Interviewer: The target is cyclin-dependent kinase inhibitor 3: MKPPSSLQTSEFDSSDEEPIEDEQTPIQISWLPLSRVNCSQFLGLCALPGCKFKNVRRNIQKDTEELKSYGIQDIFVFCTRGELSKYRVPNLLDLYHQYGIITHHHPIPDGGTPDIASCCEIMEELAICLKNNRKTLIHCYGGLGRSCLVAACLLLYLSDTVSPQQAIDSLRDLRGSGAIQTIKQYNYLHEFRDKLAAHLSSRDSLSRSVSR

The starting minibinder is: MIKTEYFKDKKSLNKRIEELFKLYKEALDNGISDDEDAYYQIPFEFYPKGSDDKVYGIIFPDPSQ

In silico complex, binder last:
């Protein structure tokens, strides 16, 4: 027996927030297990909430409520603000904030890669979320390319023994054959550890020079 | 040129994806192209009309160009 819907309408006080559809399908989240990198947590990946799917526009309010109901505490967003406007969700980050979700906005160009300093920041923020057992989600537009790139970088960041190909294969198993989309993204993953090591070495050297 | 190829299973598709990334890297390294943004892949899958068997495909720029 489902509860009566009248109990839910007393919490709904805005005349502007009518449901667009009678019912929409749940948000599809893929949960990447981190057990192979000795972490008991999972990382969630999904497509951009509130967007068109199969020619039907999703309700952004319902999508965000669903994310909250799953216990999502932190969201990393890789869309640019221009993309959020283009896909008619310009207020998405404000909506996350209204629901008490901590938002980490790290724009990455579509089909592209973050610069290594930006990627290092993303890795450090993700690692903090995981260390604190926070339920964490990442997304871009399709929940492929950019999101799968970042997730693969995380596998390489948390473990010395996972190869770039193993990371790619893990994301293809999770999100499909299109998980890594461009040669730029593919090469980035194969070069990631070397670029990160060089970045961290340069960062330490600069820090020592300004300490005087 | 944009090409399309078809495969009977996901394993064959994924193997071809890896071959294409290697060819794209060679094309960039050998100077056939200097545009890293020119090389991408669009895999897809579908059920042909009247068939219970899924077909896998990929749309991609020809790396020899």
């Amino acid at each position: 027996m489902k509860p009566p819907s009248s109990l839910q309408t007393s919490e709904f006080d805005s005349s502007d927030e009518e449901p667009i559809e009678d019912e929409q399908t749940p948000i599809q989240i893929s949960w990447l297990p981190l057990s192979r990198v000795n972490c008991s947590q999972f990382l969630g990946l999904c497509a951009l909430p509130g967007c068109k799917f199969k020619n039907v526009r999703r309700n952004i309010q319902k999508d965000t409520e669903e994310l909250k109901s799953y216990g999502i505490q932190d969201i990393f967003v890789f869309c640019t603000r221009g993309e959020l406007s283009k896909y008619r969700v310009p207020n998405l980050l404000d909506l996350y904030h209204q629901y008490g979700i901590i938002t980490h906005h790290h724009p990455i160009p579509d089909g592209g890669t973050p610069d290594i300093a930006s990627c290092c920041e993303i890795m450090e923020e993700l690692a903090i979320c995981l260390k604190n057992n926070r339920k964490t989600l990442i997304h871009c537009y399709g929940g492929l390319g950019r999101s799968c790139l970042v997730a693969a970088c995380l596998l390489l960041y948390l473990s010395d023994t996972v190869s770039p190909q193993q990371a790619i294969d893990s994301l293809r198993d999770l999100r499909g054959s299109g998980a890594i989309q461009t040669i730029k993204q593919y090469n980035y993953l194969h070069e990631f550890r070397d670029k990160l090591a060089a970045h961290l070495s340069s960062r330490d050297s600069l820090s020592r020079s300004v300490s005087r | 040129m944009i090409k399309t190829e078809y495969f009977k299973d996901k394993k064959s598709l994924n193997k071809r994806i890896e071959e294409l990334f290697k060819l794209y890297k060679e094309a960039l390294d050998n100077g056939i192209s200097d545009d890293e943004d020119a090389y991408y892949q669009i895999p897809f899958e579908f059920y042909p009309k009247g068939s219970d068997d899924k077909v896998y495909g990929i749309i991609f720029p020809d790396p020899s160009q």

Designer: Every structure and effect on binding here is computed by a prediction model, not measured.

Interviewer: What happens with N14S, F21Y and Y40R?

Designer: Binder Asn14 hydrogen-bonds to target Ser177, binder Phe21 rests against target Ile180, Thr182, Ile183 and Tyr186, and binder Tyr40 grazes target Gln181 and Thr182. The calculation strongly disfavors this variant. It finds no reliable placement for the binder, and no single replacement can be blamed.

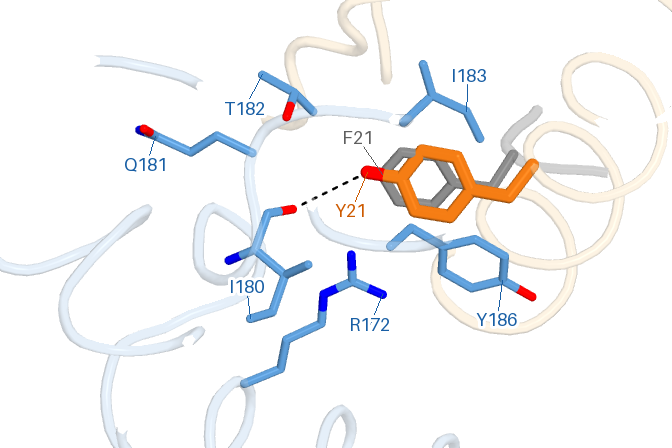
F21Y is shown near target Ile180, Ile183 and Tyr186, with the old side chain gray, the new one orange and target residues blue. Throughout, dashed lines are the polar contacts of just the one model drawn; only those that persist from model to model count as bonds in the text.

Interviewer: What about I2L, E18D and P43A?

Designer: Binder Ile2 has no steady partner, binder Glu18 hydrogen-bonds to target Gln165 and Tyr186 and pairs with Arg172, and binder Pro43 touches target Ser177 and Gly178. This combination is favored and becomes the best design so far. Binder Leu2 reaches target Pro3, binder Asp18 keeps target Gln165 and Arg172 despite the like-charged Asp169 nearby, and binder Ala43 retains target Ser177. Binder Lys10 and Phe21 also gain contacts, so the binder may sit better overall.

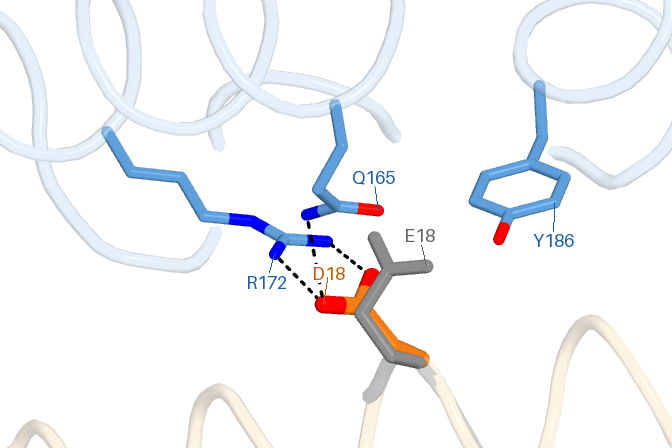
E18D is shown near target Gln165, Arg172 and Tyr186, with the old binder laid onto the new pose.

Interviewer: And D18E with F44V?

Designer: Binder Asp18 holds target Gln165 and Arg172, while binder Phe44 has no lasting target contact. The pair is heavily disfavored. No dependable complex emerges; the longer acid may fit poorly, or the phenylalanine may support the binder's fold.

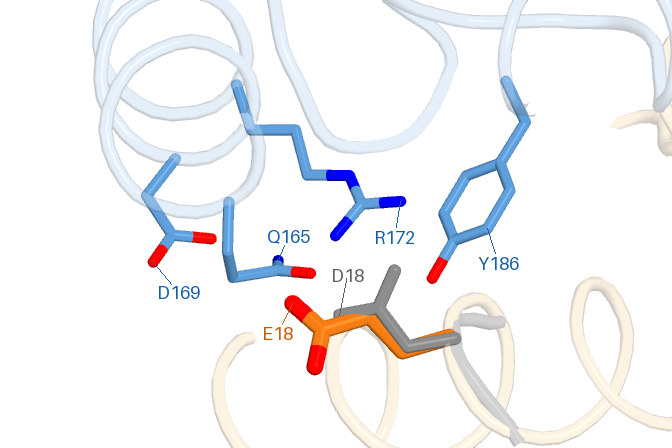
D18E is shown on the earlier design's pose, near target Gln165, Asp169 and Arg172.

Interviewer: How do N14D and Y40R fare?

Designer: Binder Asn14 bonds to target Ser177, and binder Tyr40 now leans on target Thr182. The calculation favors this variant, and both replacements carry forward. Binder Asp14 keeps the bond and, like binder Ile17, now touches target Arg172. Binder Arg40 adds a salt bridge to target Asp110 and a hydrogen bond to target Gln181. Complementary charges probably help, though neither replacement is isolated.

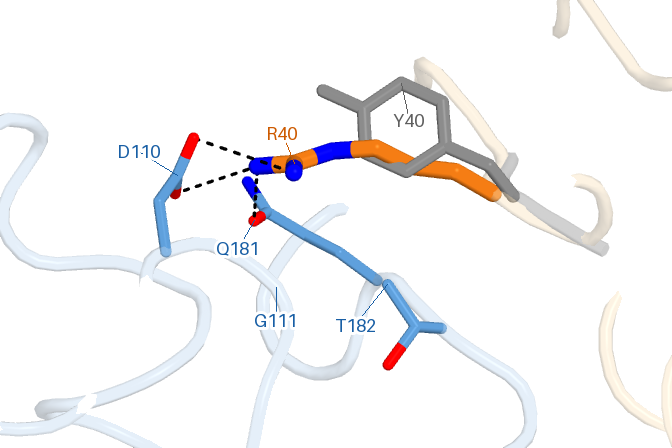
Y40R is shown beside target Asp110, Gln181 and Thr182.

Interviewer: What does F21L do alone?

Designer: Binder Phe21 spans target Ile180 through Ile183, plus Tyr186. Leucine is disfavored. Of those target residues it keeps only Ile183 and Tyr186, suggesting that it cannot cover the patch as the broad ring does.

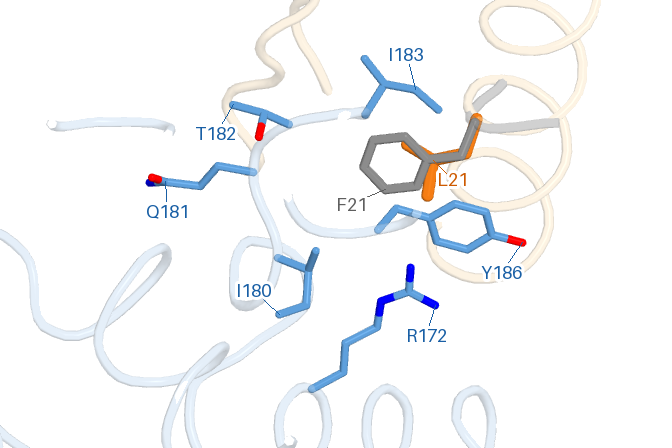
F21L is shown among target Ile180, Thr182, Ile183 and Tyr186.

Interviewer: What about K10W with L28V?

Designer: Binder Lys10 bonds to the backbone of target Arg172, pairs with target Asp173 and touches target Gly176. Binder Leu28 lies against target Ile183. The variant is strongly disfavored, with no trustworthy docking. Lost charge, tryptophan's bulk or valine's shorter reach could each contribute.

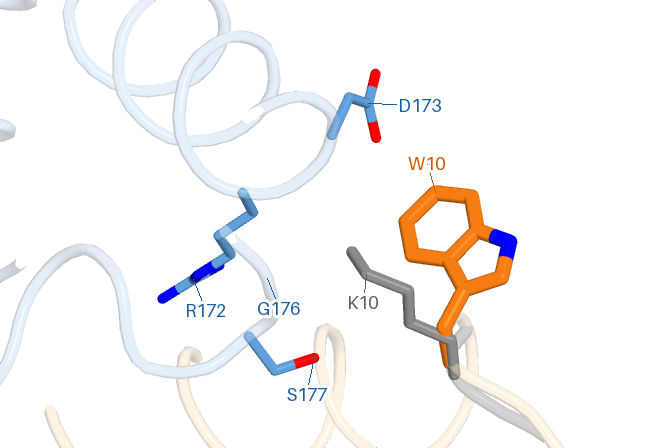
K10W is shown on the earlier design's pose, near target Arg172, Asp173 and Gly176.

Interviewer: And A43T?

Designer: Binder Ala43 touches target Ser177. The calculation is essentially indifferent, so alanine stays. Threonine adds a hydrogen bond to the backbone of target Gly178, which may only repay the cost of taking its hydroxyl out of water.

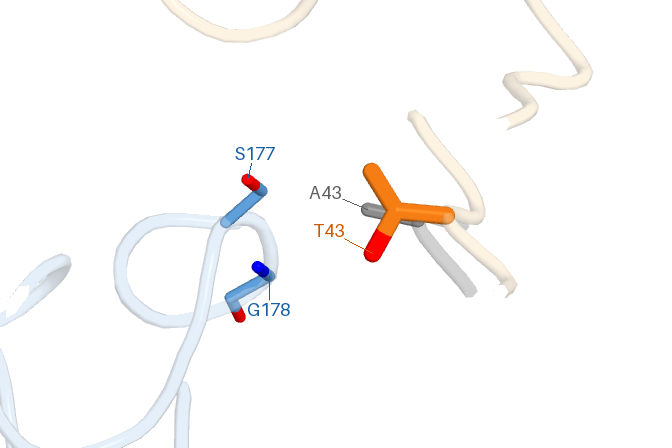
A43T is shown beside target Ser177 and Gly178.

Interviewer: What comes of F21I, Y39L and R40T?

Designer: Binder Phe21 covers its patch, binder Tyr39 meets target Ile183 through packing and a backbone hydrogen bond, and binder Arg40 engages target Asp110, Gln181 and Thr182. The calculation disfavors this set by a wide margin. Binder Ile21 reaches only target Tyr186, and binder Leu39 and Thr40 merely brush the surface. Binder Tyr24 and Glu36 lose contacts too, so helix and loop seem to loosen together.

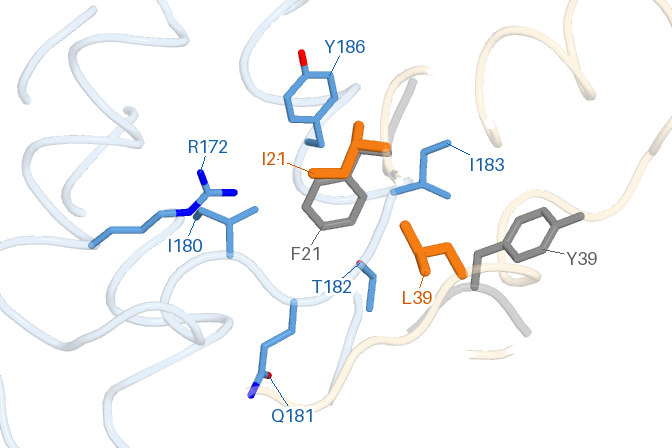
F21I and Y39L are shown near target Gln181, Thr182, Ile183 and Tyr186.

Interviewer: How about F21Y with A43P?

Designer: Binder Phe21 lies across the patch around target Ile183, and binder Ala43 meets target Ser177. This pair is strongly disfavored. Binder Tyr21 bonds to the backbone of target Ile180, and binder Pro43 regains target Gly178. However, target Ile183 loses its packing with binder Tyr24 and Leu28 and its backbone bond to binder Tyr39. Accommodating the hydroxyl may shift the binder, although proline could share responsibility.

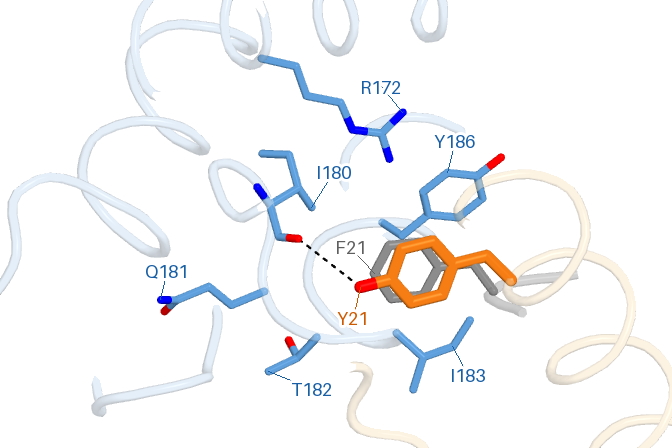
F21Y is shown among target Ile180, Thr182, Ile183 and Tyr186.

Interviewer: What happens with R40Y, Q41L and I42T?

Designer: Binder Arg40 pairs with target Asp110, binder Gln41 bonds backbone to backbone with target Gln181, and binder Ile42 has no regular partner. The variant is neither favored nor disfavored, and is set aside. Binder Tyr40 trades the salt bridge for a hydrogen bond and touches target Gly111, binder Leu41 keeps the backbone bond, and binder Thr42 gains nothing. Opposing effects could be cancelling.

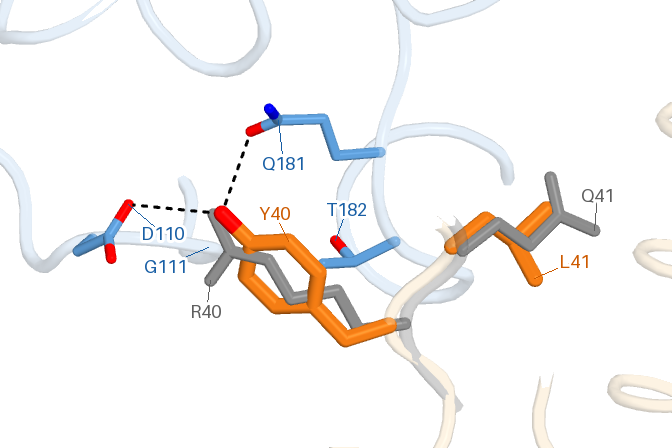
R40Y and Q41L are shown near target Asp110, Gly111 and Gln181.

Interviewer: And K25S?

Designer: Binder Lys25 only skims target Ile183 and Asn187. The calculation shows no real preference, so lysine remains. Serine hydrogen-bonds to target Asn187, apparently for little net return.

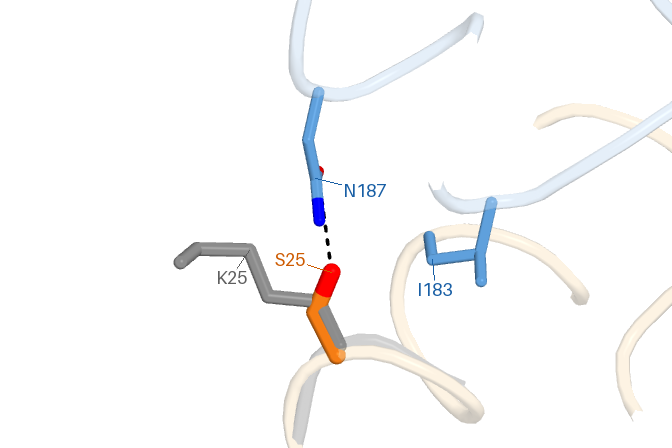
K25S is shown beside target Ile183 and Asn187.

Interviewer: What does L28Y do?

Designer: Binder Leu28 sits against target Ile183. Tyrosine is heavily disfavored. It loses that contact and just grazes target Asn187, so the larger, more rigid side chain probably cannot settle where leucine does.

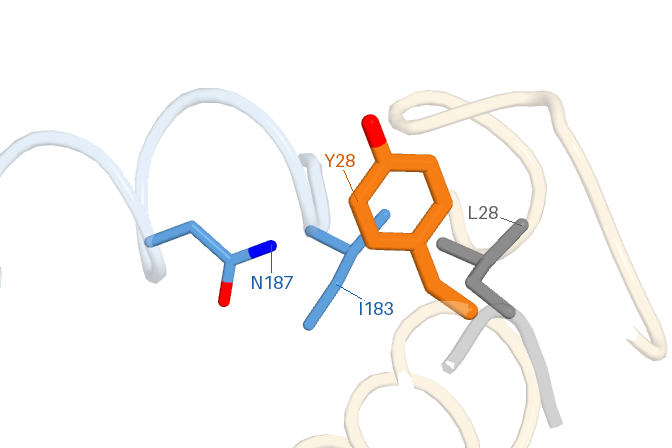
L28Y is shown near target Ile183 and Asn187.

Interviewer: What about Q41L by itself?

Designer: Binder Gln41 shares a backbone hydrogen bond with target Gln181. Leucine is favored by the calculation and joins the best design so far. The same bond persists, so the contacts do not explain the gain.

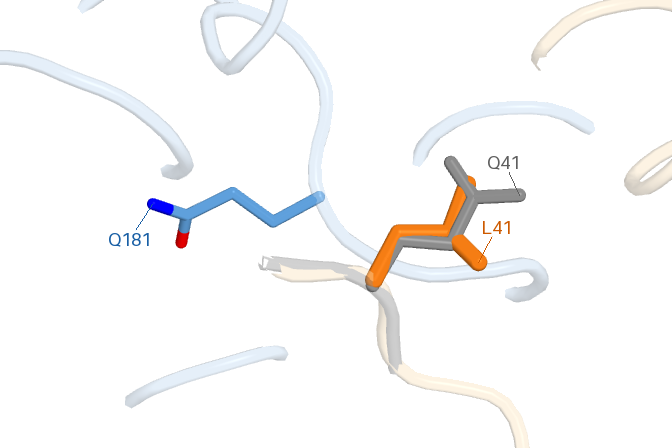
Q41L is shown beside target Gln181.

Interviewer: How do A38E and R40Y fare?

Designer: Binder Ala38 has no steady contact, while binder Arg40 engages target Asp110, Gln181 and Thr182. The calculation disfavors the pair. Binder Glu38 finds no partner, and binder Tyr40 loses target Asp110 while keeping the other two. The missing salt bridge is a plausible cause, though another acid in an already acidic loop may also matter.

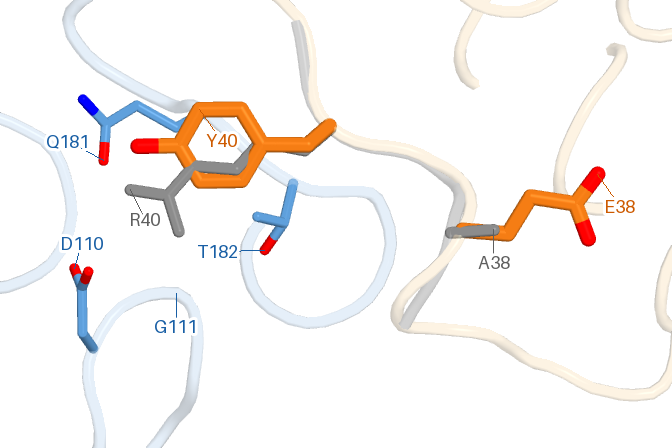
R40Y and A38E are shown with target Asp110, Gln181 and Thr182.

Interviewer: And K10Q, L13N and F60Y?

Designer: Binder Lys10 contacts target Arg172, Asp173 and Gly176, binder Leu13 touches target Ser177, and binder Phe60 has no consistent target contact. The result is about neutral, and the replacements are not kept. Binder Gln10 retains only the bond to target Arg172's backbone, binder Asn13 hydrogen-bonds to target Ser177, and binder Tyr60 adds nothing. The lysine's salt bridge therefore seems dispensable, or compensated here.

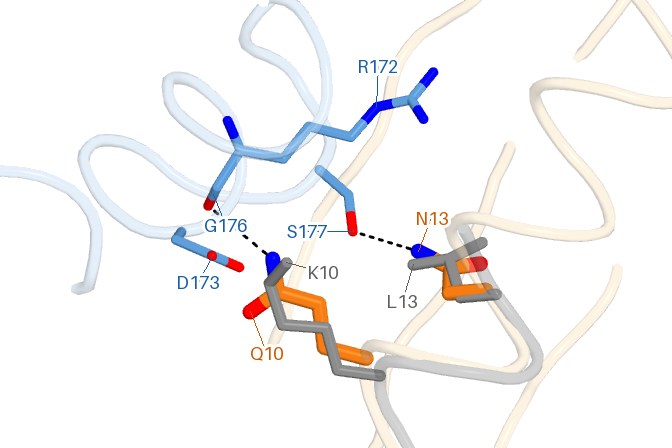
K10Q and L13N are shown near target Arg172, Asp173, Gly176 and Ser177.

Interviewer: Which design comes out best overall?

Designer: The calculation strongly favors this one over the start, carrying I2L, N14D, E18D, Y40R, Q41L and P43A: MLKTEYFKDKKSLDKRIDELFKLYKEALDNGISDDEDAYRLIAFEFYPKGSDDKVYGIIFPDPSQ

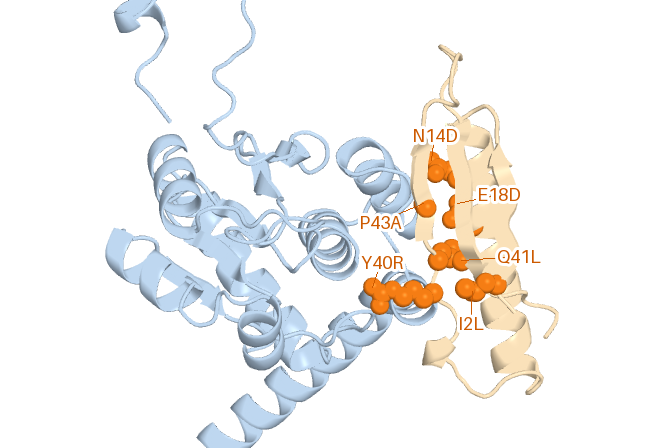
The final complex is shown with the target pale blue, the binder pale orange and side chains that differ from the start as orange spheres.

Interviewer: What does this target want from a binder?

Designer: The predictions favor closely fitted nonpolar side chains around target Ile183 and Tyr186. Binder Phe21 and Leu28 have the clearest support, with binder Tyr24 packing alongside. The binder's loop adds backbone hydrogen bonds at positions 39 and 41, with leucine preferred over glutamine at 41.

Around that core, they favor complementary charges: binder Asp14 and Asp18 near target Arg172, and binder Arg40 opposite target Asp110, though these come from combined replacements. Binder Asp37 also pairs with target Lys184 but is never varied. Binder positions 10, 13, 25 and 43 tolerate some neutral polar residues, without a predicted gain in binding.

The changes to avoid are smaller side chains at binder position 21, probably tyrosine there too, and a bulky ring at 28. In these predictions, an added hydrogen bond is no substitute for the packing around target Ile183.